The target is an OsmC/Ohr family protein from Vagococcus.

Target sequence: MREIKLVQGKEGIELPYETGNWVLLKEQGYSPVEMLVASVAACGAYVLQSILTKSHIAFEFSEVTASYTRSSEQKSQPLSSIEIVFELSVAKEHEQRVERLLALVNEYCPVIQSLSSDIVIKKQIRFK

Starting minibinder sequence: SNYFGLSREEMKEYARLDFAALFDEDAEIIFRAFLKKHGISEEQKPKYFNAAADVFFEELESQ

In silico complex, binder last:
């Protein structure tokens, strides 16, 4: 069983890392909500890359952008939506197929599958 | 749809195992055994995966 250890630092709770601890607090680093959004986006990106590799579609991945909304209907203001934009290039003849393959991402992403179904996950590709 | 000698259920199992192998070493062993059982070579994997994806699209569209 693997453990994830967090430590109390001077500026907040920190995730230990060899080249410098990550401060999990908004103004000093990324907040816990931002880390959750980032993990969703990264998992989605890795799954999409795997799908393209398995499909034998050559691609060049450049960046992933994630945005989110929080519900004001609860005191804790939980995530209500996450939108992920994948920026990548493929041969023009593959673009429509790649758009269809995007539907597989949610199904095979363990991070997305671990989230409440109340959170809307939107995904799109920006071909460059 | 062409399943290359697999049943529709075996094609769905292909996709499930292929993705599970991404996250789990034990699942990779199971996937390799599946490939050997069905005589699927490394060079053939993209055509099988693309066929499995098409099964997924067909089921998604029928809902």
């Amino acid at each position: 069983m693997r453990e994830i250890k967090l430590v109390q630092g001077k500026e907040g709770i920190e995730l230990p890392y060899e080249t410098g601890n990550w401060v999990l607090l908004k103004e000093q680093g990324y907040s816990p909500v931002e880390m959750l959004v980032a993990s969703v986006a990264a998992c989605g990106a890795y799954v999409l890359q795997s799908i393209l590799t398995k499909s034998h579609i050559a691609f060049e991945f450049s960046e992933v952008t994630a945005s989110y909304t929080r519900s004001s209907e609860q005191k804790s203001q939980p995530l209500s939506s996450i939108e992920i934009v994948f920026e990548l290039s493929v041969a023009k003849e593959h673009e429509q197929r790649v758009e269809r393959l995007l539907a597989l991402v949610n199904e095979y992403c363990p991070v997305i599958q671990s989230l409440s179904s109340d959170i809307v996950i939107k995904k799109q590709i920006r071909f460059k | 749809s062409n399943y290359f000698g697999l049943s529709r259920e075996e094609m769905k199992e292909y996709a499930r195992l292929d993705f599970a192998a991404l996250f789990d070493e034990d699942a990779e062993i199971i996937f390799r055994a599946f490939l050997k059982k069905h005589g699927i070579s490394e060079e053939q994997k993209p055509k099988y995966f693309n066929a499995a994806a098409d099964v997924f699209f067909e089921e998604l569209e029928s809902q």

All structures and binding effects here were predicted by a model, and experiments might show otherwise.

## Mutant 1: A15H/P46E

In the starting binder, Ala15 in helix 1 grazed target Tyr108, and Pro46 in helix 3 rested against the target's loop residue His56. Replacing both made predicted binding much weaker. The mutant could not be placed reliably on the target, and the loss could not be assigned to either replacement.

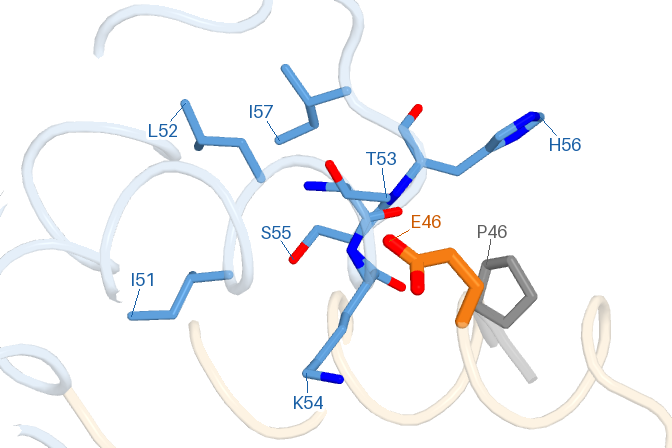
P46E overlaid on the parent's pose, with the old side chain gray, the new one orange and target residues Ile51 through Ile57 blue. Throughout, dashed lines are the polar contacts of just the one model drawn; the text counts only contacts that most of the models share.

## Mutant 2: N50D

Binder Asn50 in helix 3 lay against target Ser55 and hydrogen-bonded to its backbone and to target Arg97. With aspartate there, predicted binding was essentially unchanged, and the parent sequence was kept.

Asp50 traded those contacts for a salt bridge to target Arg97, while helix 1 gained packing against target Val47 and Tyr108. Binder Asp54 and Glu61, however, lost their respective salt bridges to target Arg97 and Arg100, so the changes may have cancelled out.

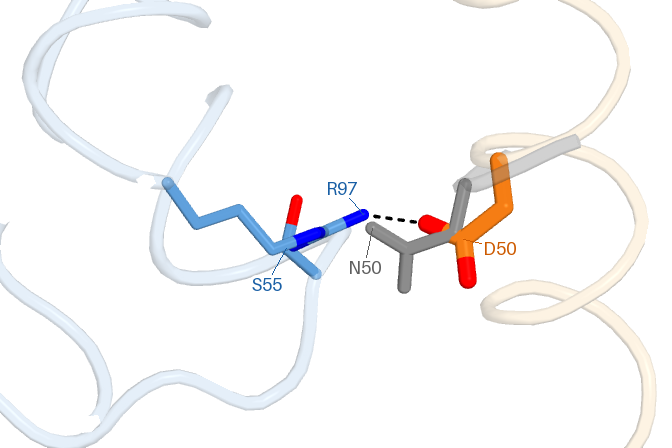
N50D beside target Ser55 and Arg97.

## Mutant 3: A27D

Ala27, in the binder's second helix, had no lasting contact with the target. Its replacement brought a predicted loss. Asp27 made no lasting contact either, so the interface did not explain the result, though aspartate's lower helix propensity may have unsettled the binder's fold.

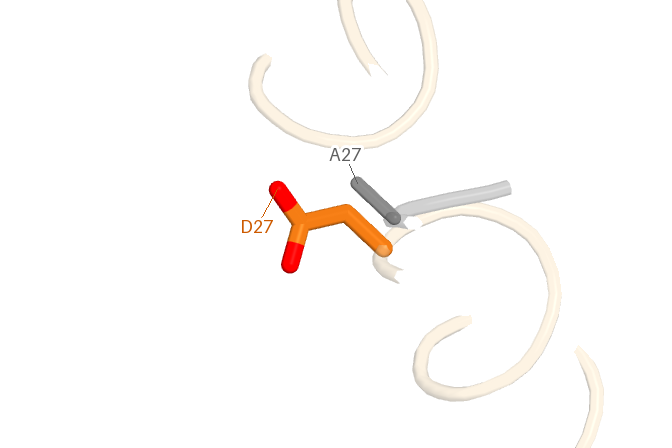
A27D, with no target residue near enough to be drawn.

## Mutant 4: E61Y

Near the end of helix 3, binder Glu61 formed a salt bridge with target Arg100. Tyrosine in its place was predicted to destabilize the complex. No dependable binding geometry emerged, but removing a negative charge opposite the arginine, adding a bulky ring, or both could have been responsible.

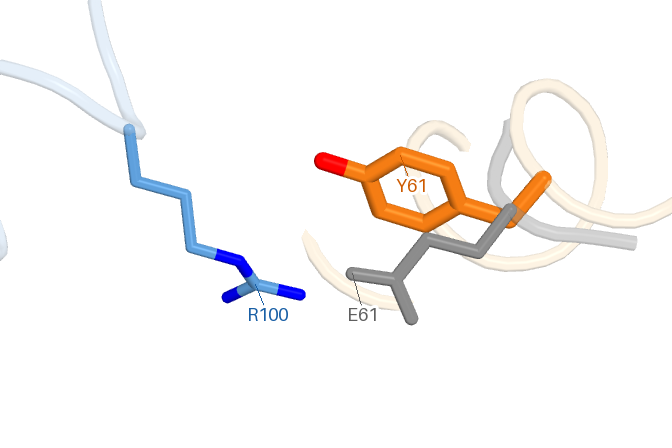
E61Y next to target Arg100.

## Mutant 5: D18M/F56M

Binder Asp18 in helix 1 lay against target Lys54 and formed a salt bridge with it, while binder Phe56 in helix 3 covered target Ala103 and Leu104. The predicted loss from this pair was large, and the mutant's position on the target was uncertain. Methionine offers neither aspartate's charge nor phenylalanine's rigid ring, so either replacement could have contributed.

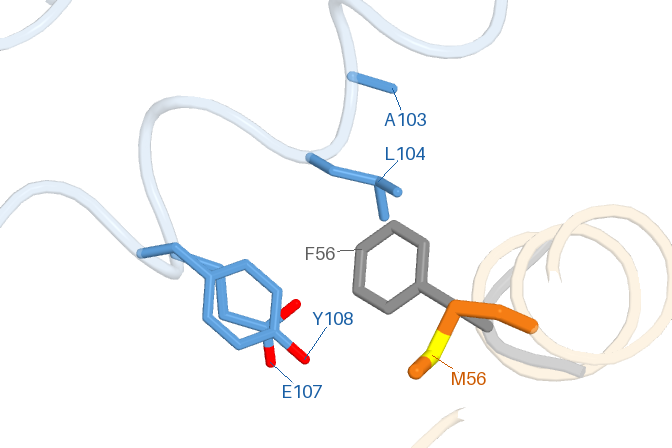
F56M with target Ala103, Leu104, Glu107 and Tyr108.

## Mutant 6: F57L

The ring of binder Phe57, in helix 3, sat against target Arg100 and Leu101. Predicted binding was stronger with leucine, and F57L entered the parent sequence.

Leu57 contacted target Arg100 and Leu104. Binder Asp54 gained a salt bridge to that arginine, although binder Phe56 lost touch with target Ala103. A smaller side chain that was still hydrophobic probably let helix 3 settle better against the target helix.

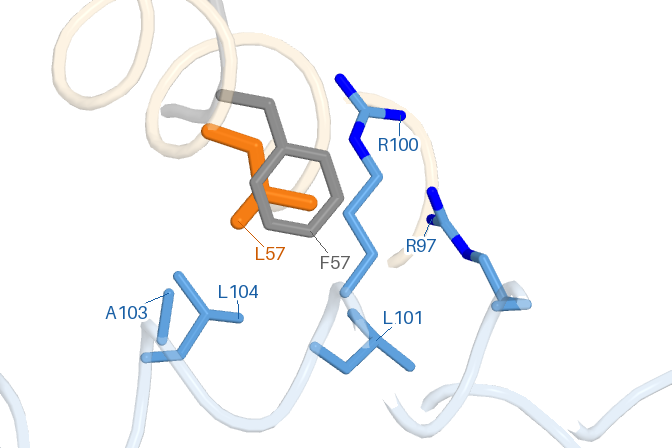
F57L among target Arg97, Arg100, Leu101, Ala103 and Leu104.

## Mutant 7: F49V/L57E

Binder Phe49 in helix 3 nestled against target Ile51, Lys54 and Ser55, and binder Leu57 met target Arg100 and Leu104. Together, the replacements were predicted to destabilize the complex severely, leaving no trustworthy model of the contacts. Valine may have left the ring's space unfilled, and glutamate may have put a charge against nonpolar target Leu104, but these effects were not separated.

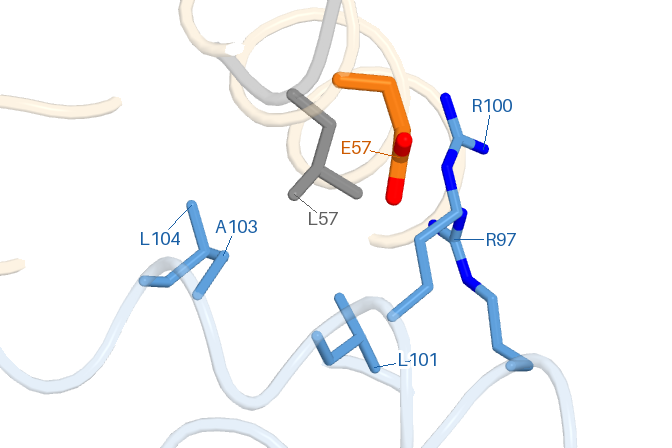
L57E overlaid on the parent's pose, with target Arg97, Arg100, Leu101, Ala103 and Leu104.

## Mutant 8: D18M/E61S

In the parent, binder Asp18 paired with target Lys54 and binder Glu61 with target Arg100. Predicted binding became far weaker when both were replaced, and no reliable bound arrangement was found. The likely cost was the removal of charge complementarity from helices 1 and 3 at once, with each replacement's share unknown.

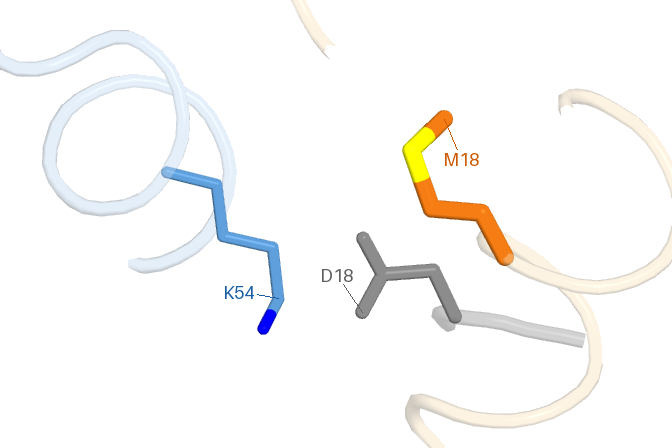
D18M beside target Lys54.

## Mutant 9: F56V/L57K

Binder Phe56 touched target Leu104 and Glu107, and its neighbor Leu57 touched target Arg100 and Leu104. This mutant showed a predicted loss.

Val56 contacted target Tyr108 instead, while Lys57 kept leucine's partners, and some helix 1 contacts shifted. Binder Asp54 and Glu61 lost their salt bridges to target Arg100. A positive charge beside that arginine may have disturbed them, though the valine could also have mattered.

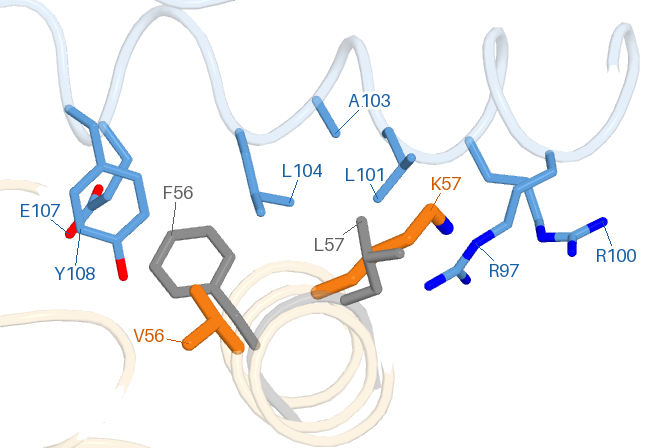
F56V/L57K with target Arg97, Arg100, Leu101, Ala103, Leu104, Glu107 and Tyr108.

## Mutant 10: D18N

Binder Asp18, the salt-bridge partner of target Lys54, became an amide of nearly the same shape. Predicted binding was weaker. Asn18 still lay against the lysine and hydrogen-bonded to it, but the salt bridge was gone, as was binder Leu22's contact with that residue. Because the shape changed so little, the charge itself probably mattered.

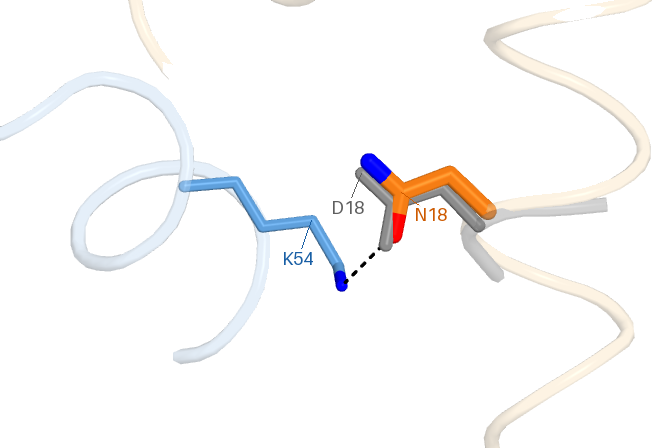
D18N facing target Lys54.

## Mutant 11: A53F

Binder Ala53 in helix 3 made only glancing contact with target Arg97, Leu101 and Leu104. A large predicted loss followed its replacement by phenylalanine, and the binder's placement became uncertain. Alanine's light contacts may have reflected a tight space between the helices, with room for a methyl group but not a ring.

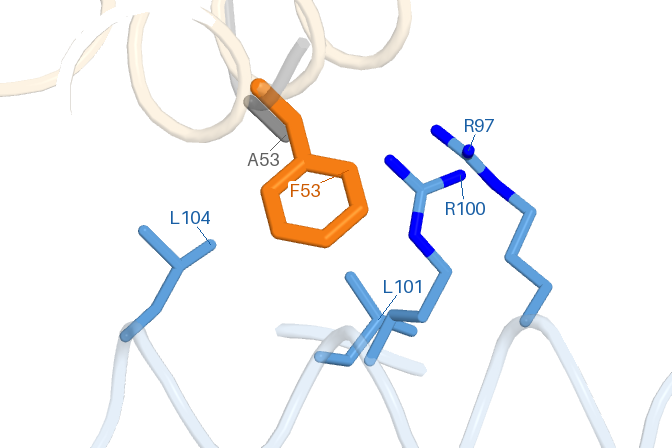
A53F with target Arg97, Arg100, Leu101 and Leu104.

## Mutant 12: L22S/E61Y

Binder Leu22 in helix 1 leaned on target Lys54, and binder Glu61 paired with target Arg100. The double replacement left predicted binding about level and was not carried forward.

Ser22 hydrogen-bonded to target Lys54, and binder Asp18 added a backbone hydrogen bond with the same residue. Tyr61 only brushed target Arg100, which also lost its salt bridge to binder Asp54, and binder Phe23 left target Pro110. Since E61Y alone gave a predicted loss in an earlier parent, Ser22 may have compensated.

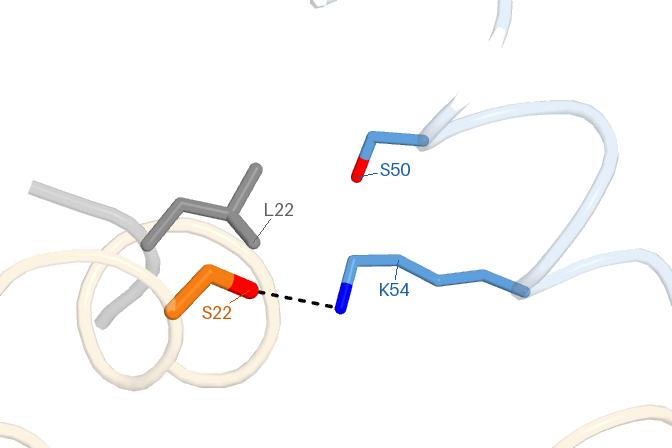
L22S near target Ser50 and Lys54.

## Mutant 13: E61W

Tryptophan replaced binder Glu61, which was salt-bridged to target Arg100. This was predicted to destabilize the complex greatly. Trp61 found no stable partner, and binder Asp54 also lost its bridge to the arginine. As with tyrosine, a ring seemed a poor substitute for the acid, and the larger ring may have been harder to accommodate.

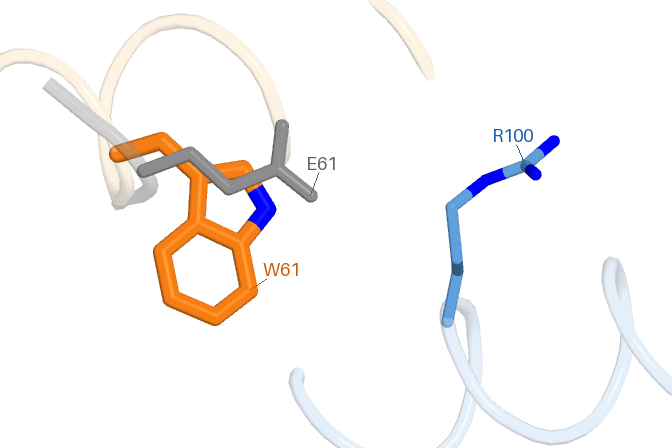
E61W with target Arg100.

## Mutant 14: A15L

Binder Ala15 only just reached target Tyr108. Leucine produced a predicted gain, and A15L joined F57L in the parent sequence.

Leu15 packed against target Leu104 and Tyr108, and binder Phe19 also reached Leu104. Fuller coverage of this hydrophobic patch apparently outweighed the loss of the salt bridge between binder Asp54 and target Arg100.

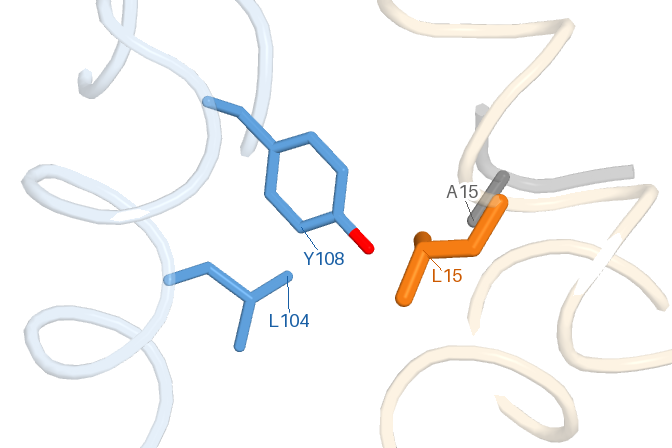
A15L alongside target Leu104 and Tyr108.

## Mutant 15: F19Y

Binder Phe19 in helix 1 sat among target Ile51, Leu104 and Tyr108. Adding a hydroxyl to its ring weakened predicted binding. Of those partners Tyr19 kept only Tyr108, and binder Asn50 lost a hydrogen bond to target Ser55. The polar group probably fitted poorly in this largely nonpolar site and displaced the ring.

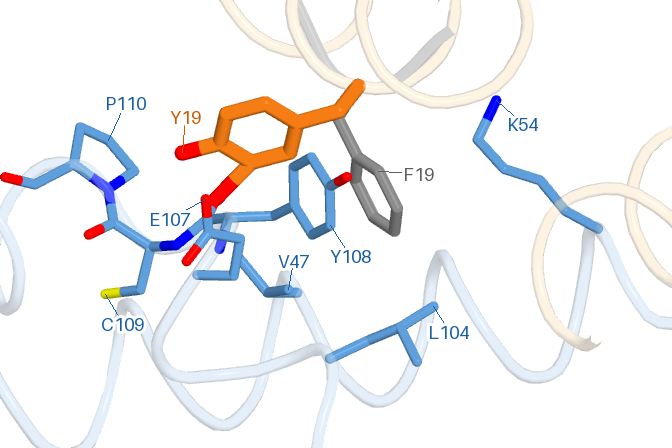
F19Y with target Val47, Lys54, Leu104 and Glu107 through Pro110.

## Mutant 16: L22Q/F56I

In this parent, binder Leu22 rested on target Ser50, and binder Phe56 on target Leu104 and Glu107. The pair of replacements was predicted to stabilize the complex, and both were kept.

Gln22 hydrogen-bonded to target Ser50 and Lys54 and lay along the lysine, while Ile56 retained target Leu104. Binder Asp18 gained a backbone hydrogen bond with target Lys54, binder Asp54 regained target Arg100, and binder Leu57 reached target Leu101. In exchange, binder Leu15 and Phe19 left target Leu104, and binder Phe23 left target Pro110. Glutamine's hydrogen bonds were a plausible benefit, but neither replacement was tested alone.

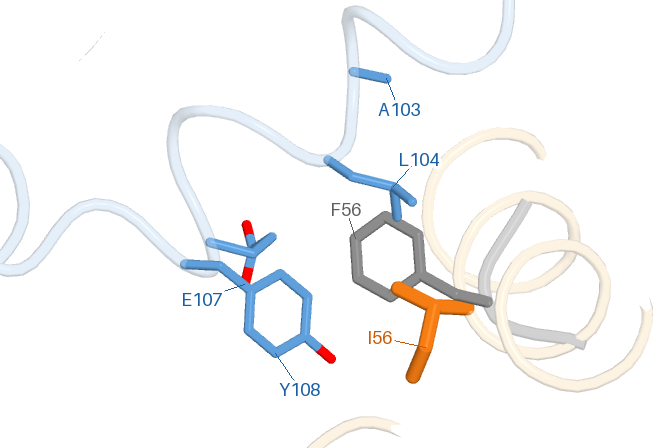
F56I with target Ala103, Leu104, Glu107 and Tyr108.

## The resulting design

The best design overall was mutant 16, which carried A15L/L22Q/F56I/F57L. Its predicted binding was far stronger than that of the starting sequence, and its interface was modelled with confidence.

Final sequence: SNYFGLSREEMKEYLRLDFAAQFDEDAEIIFRAFLKKHGISEEQKPKYFNAAADVILEELESQ

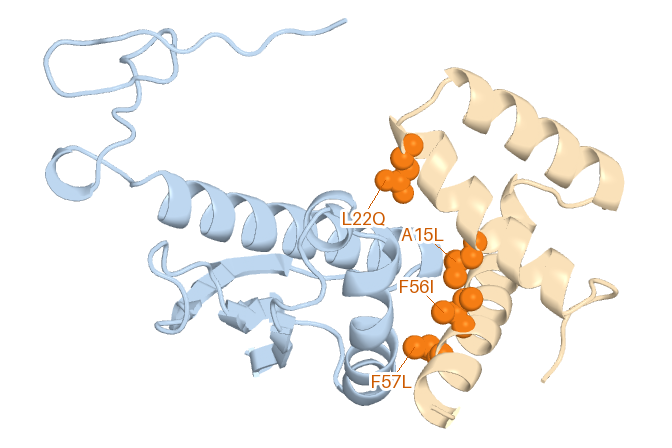
The whole final complex, with the target pale blue, the binder pale orange and side chains that differ from the start as orange spheres.

## What the target wants from a binder

The predictions favored hydrophobic side chains over target Ile51, Leu101, Leu104 and Tyr108. On the binder, that meant leucine at 15 and 57, phenylalanine at 19 and a small residue at 53. Phe49 and Ile56 also served this surface, and Pro46 met target His56, but these binder positions were changed only in pairs, leaving their individual needs less certain.

Around that patch, the predictions favored acidic and polar partners for the target's basic residues. Binder Asp18 suited target Lys54, apparently helped by a hydrogen-bonding side chain such as glutamine at 22. Binder Asp54 and Glu61 served target Arg97 and Arg100, and binder position 50 accepted asparagine or aspartate about equally.

Predicted binding argued against neutralizing binder Asp18, adding a hydroxyl to Phe19, placing aspartate at 27, or putting an aromatic ring at 53 or 61. A charge of either sign at 57 also looked unfavorable, although that evidence came only from double mutants.